# Nanobody variants against a Comamonas WxcM-like domain-containing protein

Target, a WxcM-like domain-containing protein from Comamonas (possibly one domain of it): MDPLLLSCGAIVYPSKVIPHAKGNILHGLKRSSPGYIDFGEAYFSMVSCGEVKGWKKHLRMSMNLLVPIGSICFHLEAEDGSSAEKVVLGENHYQRLFVPPGVWMAFEGVGQSTNLLLNIASIEHDPTESVTREFSR

Starting nanobody: QVQLQESGGGLVQAGGSLRLSCAASGSDLSTYRVGWYRQAPGKQRELVAVIIEDVRVYADSVKGRFTISRDNAKNTVYLQMDSLRPEDTAVYYCNARDLIGDGEAYWGQGTQVTVSS

Structure prediction before any mutation:
């Protein structure tokens, strides 16, 4: 179970699913987990099939992202433009994506129905620490 | 206001070892994300290893050969490079980003590593 270091600086960590007949347990994030920095807030975001949210770059927020329902393709670019990568997370590929400050991110709904991510962020929302740009396919 | 100074580069034969150092001044790096990057002539800069507190993560091309470590008392991050190959030839850069504070990133000036066959 090795973490995957992406060229942009993001890291894909394994994440545990505990099988259970009455419903599986999908682990999120522990204070002891690699990639935990601090806790500011946690929120869910949805994105419909074929729709894209982003691009956004955070100057201070570190993100730990999980996709417990559906499937989402994350588009990631290094701050200096040296790399561009895609990572698909979803309920059938349950992993945790750590995105440090400086990395550009957009996310695209892949699943045909509900696509739900959870972001466990190191700071509370602060519009002064992020920049956006239009996504172009 | 962080300044980073890499050292430890040089010429080494394939199969050899080098230890790079990234010494910091101006701020304590203990909570910073520190990465080692390398850039070969005509190629894009690539990230090879990252340390965040005690968590160490490596690019596939260097796993098992390179080890990143941190000595907080000396405010220094190391890259131990073993079993060096000619394709490891590059300028190696240290990068530090403050994950707790202002999110600013800092780069060193680089140190040359040359691996001869």

The site on the target includes a largely hydrophobic strand surface around L5, G9, I11 and F98. Loops add P34, Y36, I37, P100 and P101, along with the charged R60 and E79.

All structures and effects on binding described here are computed predictions, and none was measured in a laboratory. Each design is built from and compared with the reference, the best design so far, which is initially the starting nanobody. Residues are numbered sequentially along each chain, without an antibody numbering scheme.

## L99F

Binder L99, in CDR3, rests against target I37 and P101. What happens when it becomes phenylalanine?

Result: The design comes out behind in the prediction, with no reliable placement on the target. Both residues are hydrophobic, so the ring's size or shape may be the difficulty.

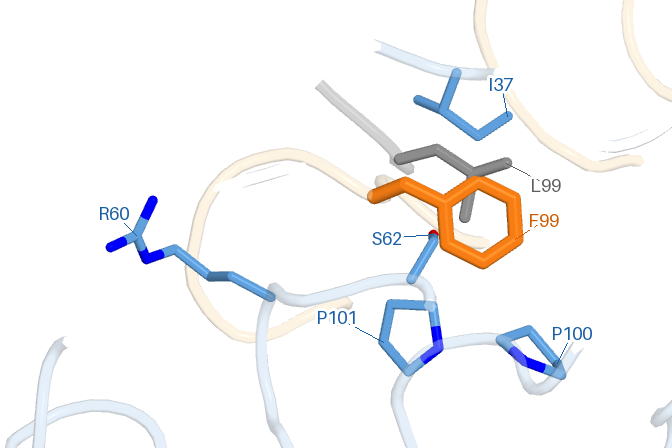
L99F is laid onto the reference pose near target I37, R60, S62, P100 and P101, with the old side chain gray, the new one orange and target residues blue. Each close-up shows one of several predicted models, with close polar atoms joined by dashes; a bond that most other predictions lack is treated as absent in the text.

## V55W, R97K and G101Q

Binder V55, in CDR2, contacts target P34. In CDR3, R97 forms a salt bridge with target E79, lies against target P101 and hydrogen-bonds to its backbone, while G101 grazes target R60. How do tryptophan, lysine and glutamine fare in their places?

Result: The prediction puts this design behind the reference. Its pose is uncertain. Lysine keeps the charge but lacks arginine's flat, hydrogen-bonding guanidinium group, which may matter, although any of the replacements could be responsible.

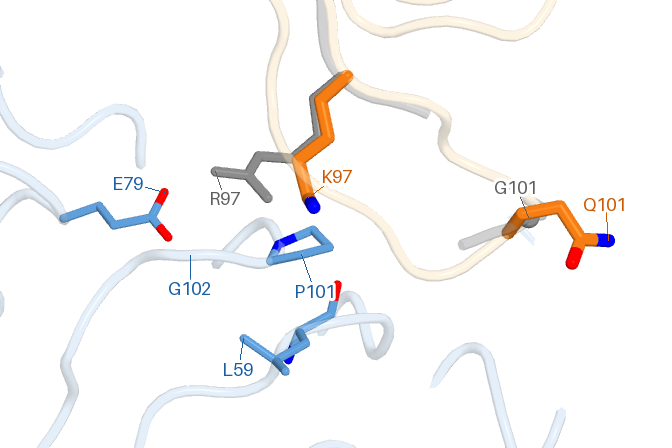
R97K and G101Q are laid onto the reference pose near target L59, E79, P101 and G102.

## I52L, R97W and L99M

Binder I52, in CDR2, sits against target F98, while R97 pairs with target E79 and L99 meets target I37 and P101. What follows from leucine, tryptophan and methionine here?

Result: This combination comes out behind, and the prediction settles on no clear pose. Tryptophan cannot form the salt bridge, a plausible cost that cannot be separated from the other changes.

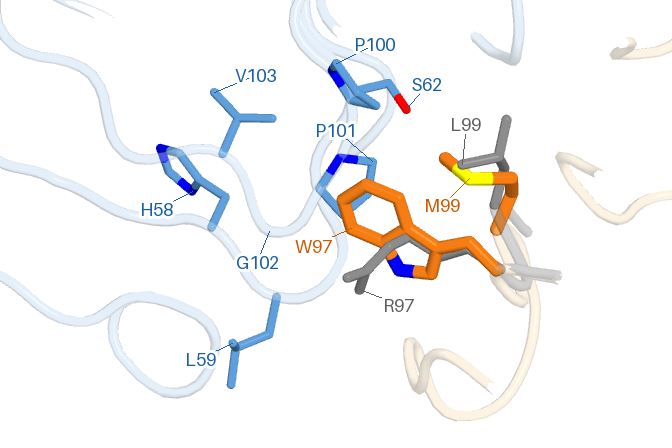
R97W and L99M are overlaid on the reference pose, with target residues including L59, S62, P100 and P101.

## G101S

Binder G101 only skims target R60. Does a small serine make a difference?

Result: Serine comes out behind in the prediction, with no dependable pose. Glycine allows backbone shapes that other residues resist, and CDR3 may need that freedom here.

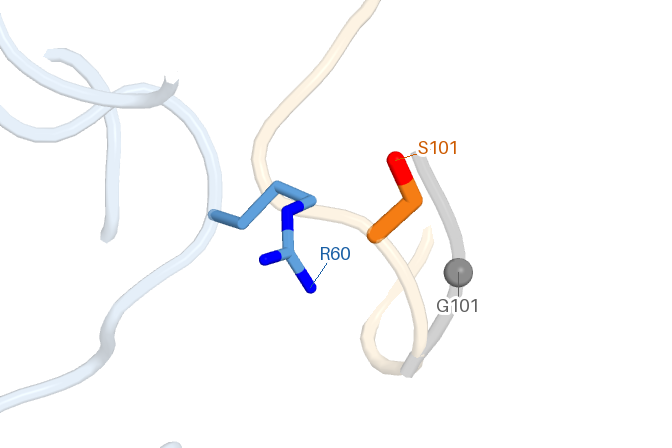
G101S is laid onto the reference pose beside target R60.

## I52Y, V57F and R97K

In CDR2, binder I52 contacts target F98, and V57 nestles among target P3, L5 and I11. What if both become aromatic while R97, the partner of target E79, becomes lysine?

Result: In the prediction, the design falls behind and cannot be placed with confidence. The rings may crowd the hydrophobic surface, or lysine may substitute poorly for arginine.

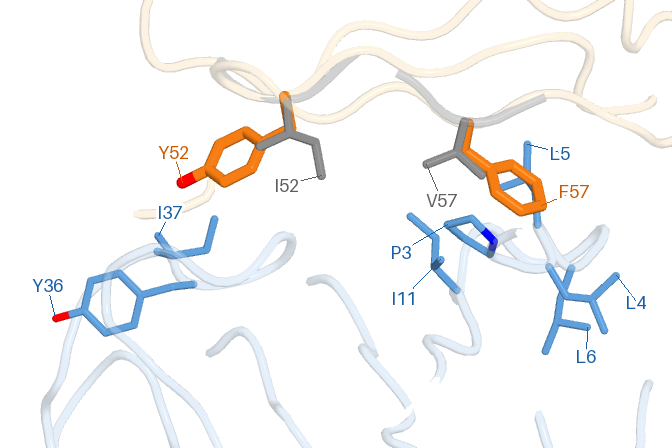
V57F and I52Y are overlaid on the reference pose, with target residues including P3, L5, I11, Y36 and I37.

## E53R

Binder E53, in CDR2, has no consistent contact with the target. What does reversing its charge do?

Result: The design comes out far ahead in the prediction and becomes the reference. R53 only brushes target Y36, and binder R33 loses its hydrogen bond to the target G9 backbone and its packing against target P100. These contacts do not explain so large a gain. Removing an unfavorable negative charge is one possibility.

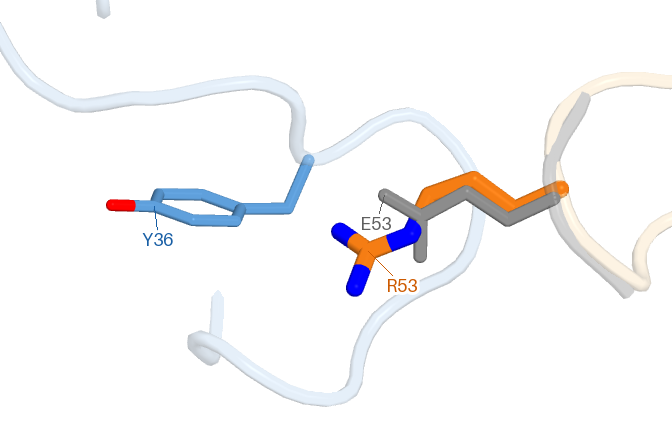
E53R is shown beside target Y36.

## R97M and G103P

Binder R97 engages target E79 and P101, while G103, also in CDR3, lightly touches target L59 and R60. How do methionine and proline compare?

Result: They come out far behind in the prediction, without a trustworthy pose. Methionine removes the charge and proline restricts the backbone, so either could unsettle CDR3.

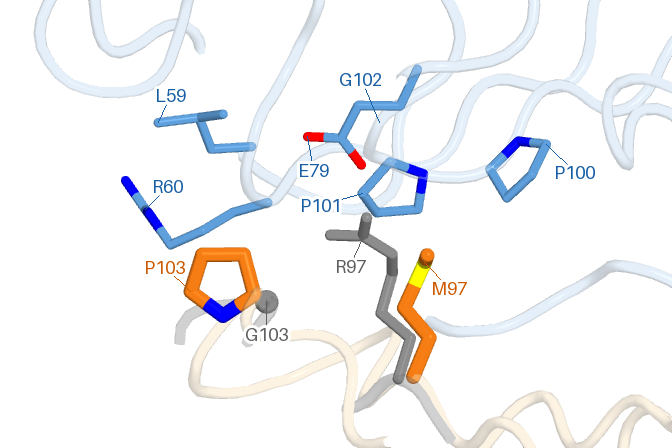
R97M and G103P appear with target L59, R60, E79, P100, P101 and G102.

## R97I

What happens when the only replacement is isoleucine for binder R97, the residue contacting target E79 and P101?

Result: The prediction leaves this design far behind, with its pose unresolved. The loss can be assigned to position 97, probably because a short, nonpolar side chain supplies neither the salt bridge nor the hydrogen bond.

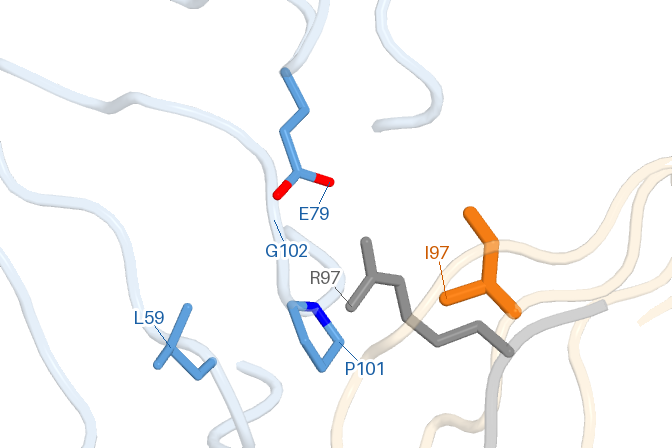
R97I is shown with target L59, E79, P101 and G102.

## Y58D and I100P

Binder Y58, in CDR2, grazes target L5, and I100, in CDR3, grazes target I37. What is the effect of aspartate and proline at these positions?

Result: The pair comes out far behind in the prediction. Both light contacts persist, but binder R97 loses its hydrogen bond to the target P101 backbone. Proline may distort CDR3, or aspartate may be poorly suited beside a leucine.

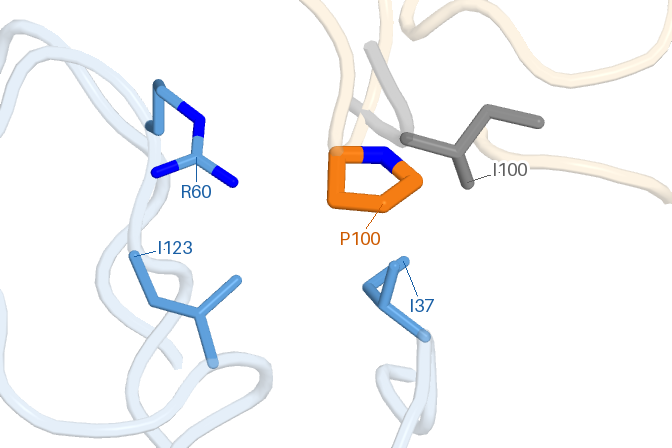
I100P appears with target I37, R60 and I123.

## R33M and V55A

Binder R33, in CDR1, now makes only glancing contact with target G9 and P100, while V55 rests on target P34. How does a design with methionine and alanine fare?

Result: It comes out ahead in the prediction, and both replacements enter the reference. M33 settles against target G9 and P100, binder framework residue L47 gains contact with target S7, and A55 only skims target P34. Methionine plausibly suits this nonpolar patch better than arginine, though neither replacement is tested alone.

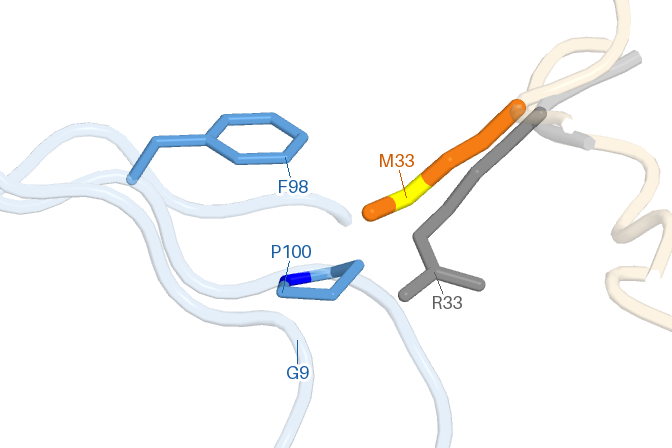
R33M is shown with target G9, F98 and P100.

## L29I, A55S and D102T

Binder L29, in CDR1, has no stable target contact. A55 skims target P34, and D102, in CDR3, brushes target L59 and R60. What do isoleucine, serine and threonine change?

Result: The prediction places this design ahead, making it the new reference. S55 sits more closely against target P34, while I29 still lacks a steady contact and T102 keeps the same light ones. Serine's extra reach over alanine may help, but so might subtle changes in loop shape from the other replacements.

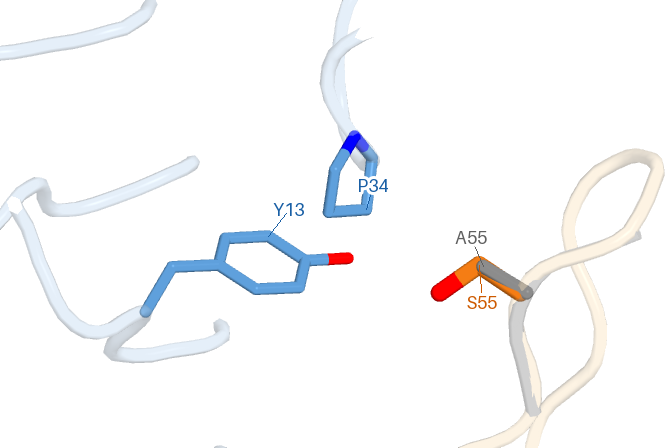
A55S appears beside target Y13 and P34.

## S55P, L99D and T102D

Binder S55 contacts target P34, L99 lies against target I37 and P101, and T102 grazes target L59 and R60. What comes of a proline and two aspartates?

Result: This design lands far behind in the prediction and has no reliable pose. Placing a charge against hydrophobic target I37 and P101 is a likely cost. The proline and the restored aspartate at binder position 102 may also contribute.

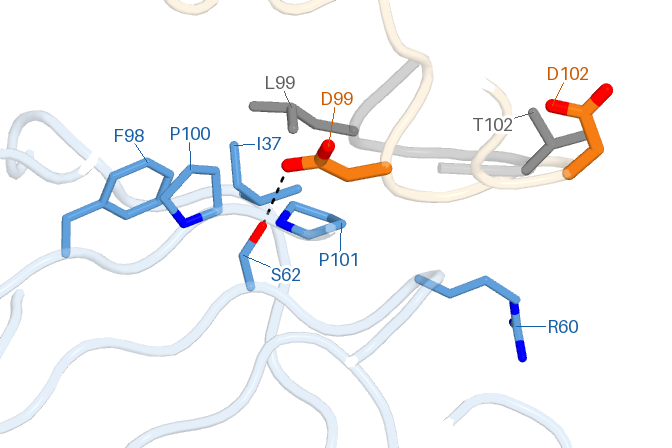
L99D and T102D are shown with target I37, R60, S62, F98, P100 and P101.

## R97F and T102Q

Binder R97 makes polar contacts with target E79 and P101 and also leans on that proline, while T102 brushes target L59 and R60. How do phenylalanine and glutamine compare?

Result: They come out far behind in the prediction. F97 still lies against target P101, but the salt bridge and hydrogen bond are gone, and Q102 only grazes target R60. Binder M33 loses its packing with target G9, as does binder L47 with target S7. A backbone hydrogen bond that binder G101 makes to target R60 in the reference also disappears. As with the other replacements of R97, this suggests that its polar contacts matter.

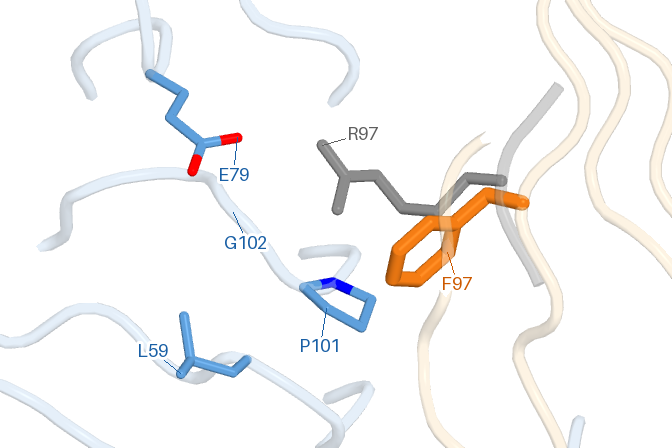
R97F appears with target L59, E79, P101 and G102.

## I52F, R53W and I100N

In the current reference, binder I52 contacts target F98, R53 hydrogen-bonds to the target Y36 backbone, and I100 skims target I37. What do two aromatic residues and an asparagine bring?

Result: The design comes out behind in the prediction. F52 spreads across target I11, G35, I37 and F98, W53 rests on target I37, and N100 brushes target I37 and D38. Binder M33 shifts from target G9 to F98. The added packing may not make up for losing the charge and hydrogen bond of R53.

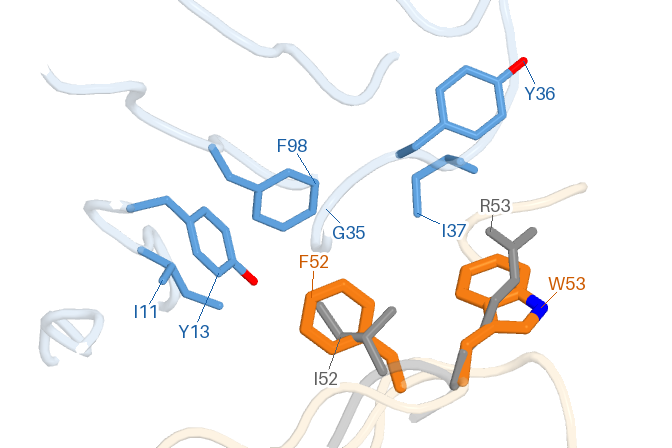
I52F and R53W are shown with target I11, Y13, G35, Y36, I37 and F98.

## I52F, R53P and R56P

Within CDR2, binder I52 meets target F98, R53 bonds to the target Y36 backbone, and R56 has no steady partner on the target. What if they become phenylalanine and two prolines?

Result: The prediction puts the design behind. F52 contacts target I37, and neither proline holds a target contact. Binder M33 trades target G9 and P100 for F98, and binder G101 loses its bond to target R60. The prolines may reshape CDR2, and they also remove positive charge, but no single cause is isolated.

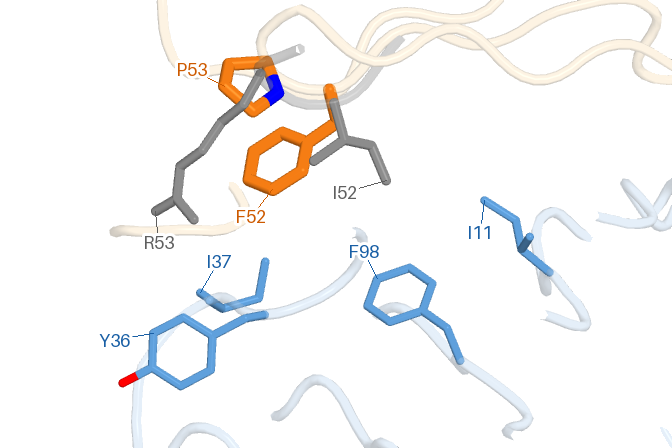
I52F and R53P appear with target I11, Y36, I37 and F98.

## I52V

Binder I52 lies against target F98. Does shortening it by one carbon matter?

Result: Valine comes out about level in the prediction, so the reference keeps isoleucine. V52 lightly touches target I11, Y13 and I37. Binder M33 moves from target G9 to F98, and binder R53 gains packing against target Y36, so neighboring residues may compensate for the smaller side chain.

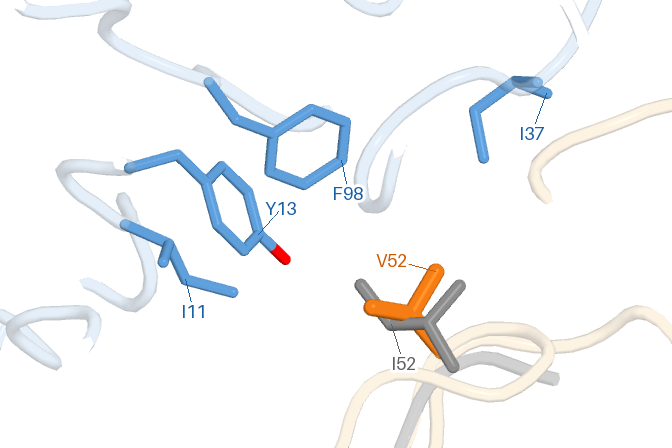
I52V is shown with target I11, Y13, I37 and F98.

## A59R

Binder A59, in CDR2, just reaches target L5. What does a long, charged arginine do there?

Result: The prediction shows little change, and the replacement is not carried forward. R59 hydrogen-bonds to target S7 and binder K63 meets target D2, while binder G101 loses its bond to target R60. The gains and the loss may roughly cancel.

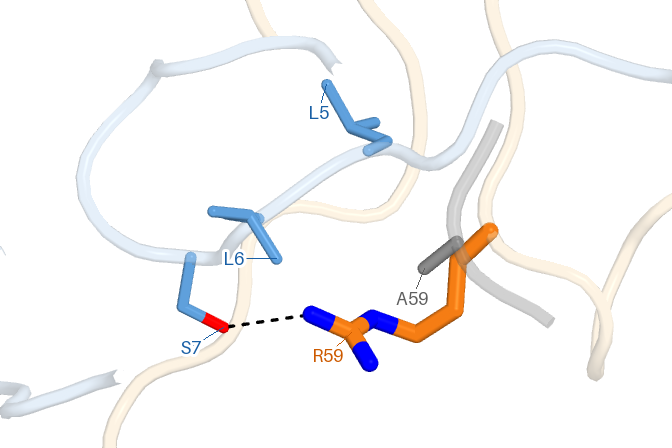
A59R appears beside target L5, L6 and S7.

## The design with L29I, R33M, E53R, V55S and D102T

The best design overall carries these replacements, with position 55 reaching serine by way of alanine. It comes out far ahead of the starting nanobody in the prediction, and its interface is modelled with confidence.

Final sequence: QVQLQESGGGLVQAGGSLRLSCAASGSDISTYMVGWYRQAPGKQRELVAVIIRDSRVYADSVKGRFTISRDNAKNTVYLQMDSLRPEDTAVYYCNARDLIGTGEAYWGQGTQVTVSS

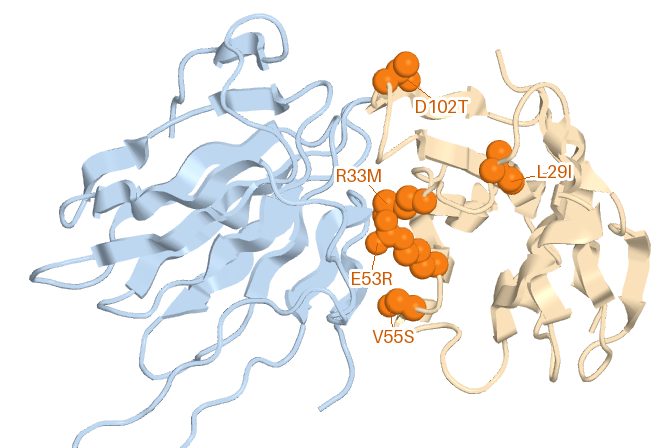
The whole final complex is shown with the target pale blue, the binder pale orange and the side chains that differ from the start as orange spheres.

## What does this target want from a binder?

In CDR3, the predictions favor arginine at 97, which pairs with target E79 and both packs against and hydrogen-bonds to target P101. They also favor leucine at 99 against target I37 and P101, and glycine at 101, whose backbone bonds to target R60.

Across the strands, they favor nonpolar side chains of moderate size. Binder L47, V50 and V57 gather around target L5, binder I52 meets target F98, and binder M33 covers target G9 and P100. Valine serves about equally well at 52. Elsewhere in CDR2, arginine at 53, beside the target Y36 backbone, is strongly preferred to glutamate, and a small residue such as serine at 55 fits against target P34. The support for M33 and S55 comes only from combined replacements.

The predictions argue against replacing binder R97, putting phenylalanine at 99 or adding a side chain at 101. Designs with new prolines in CDR2 or CDR3, new aromatic residues in CDR2, or aspartate at 58 or 99 also come out behind, though always alongside other changes. Extra contacts alone do not ensure better predicted binding.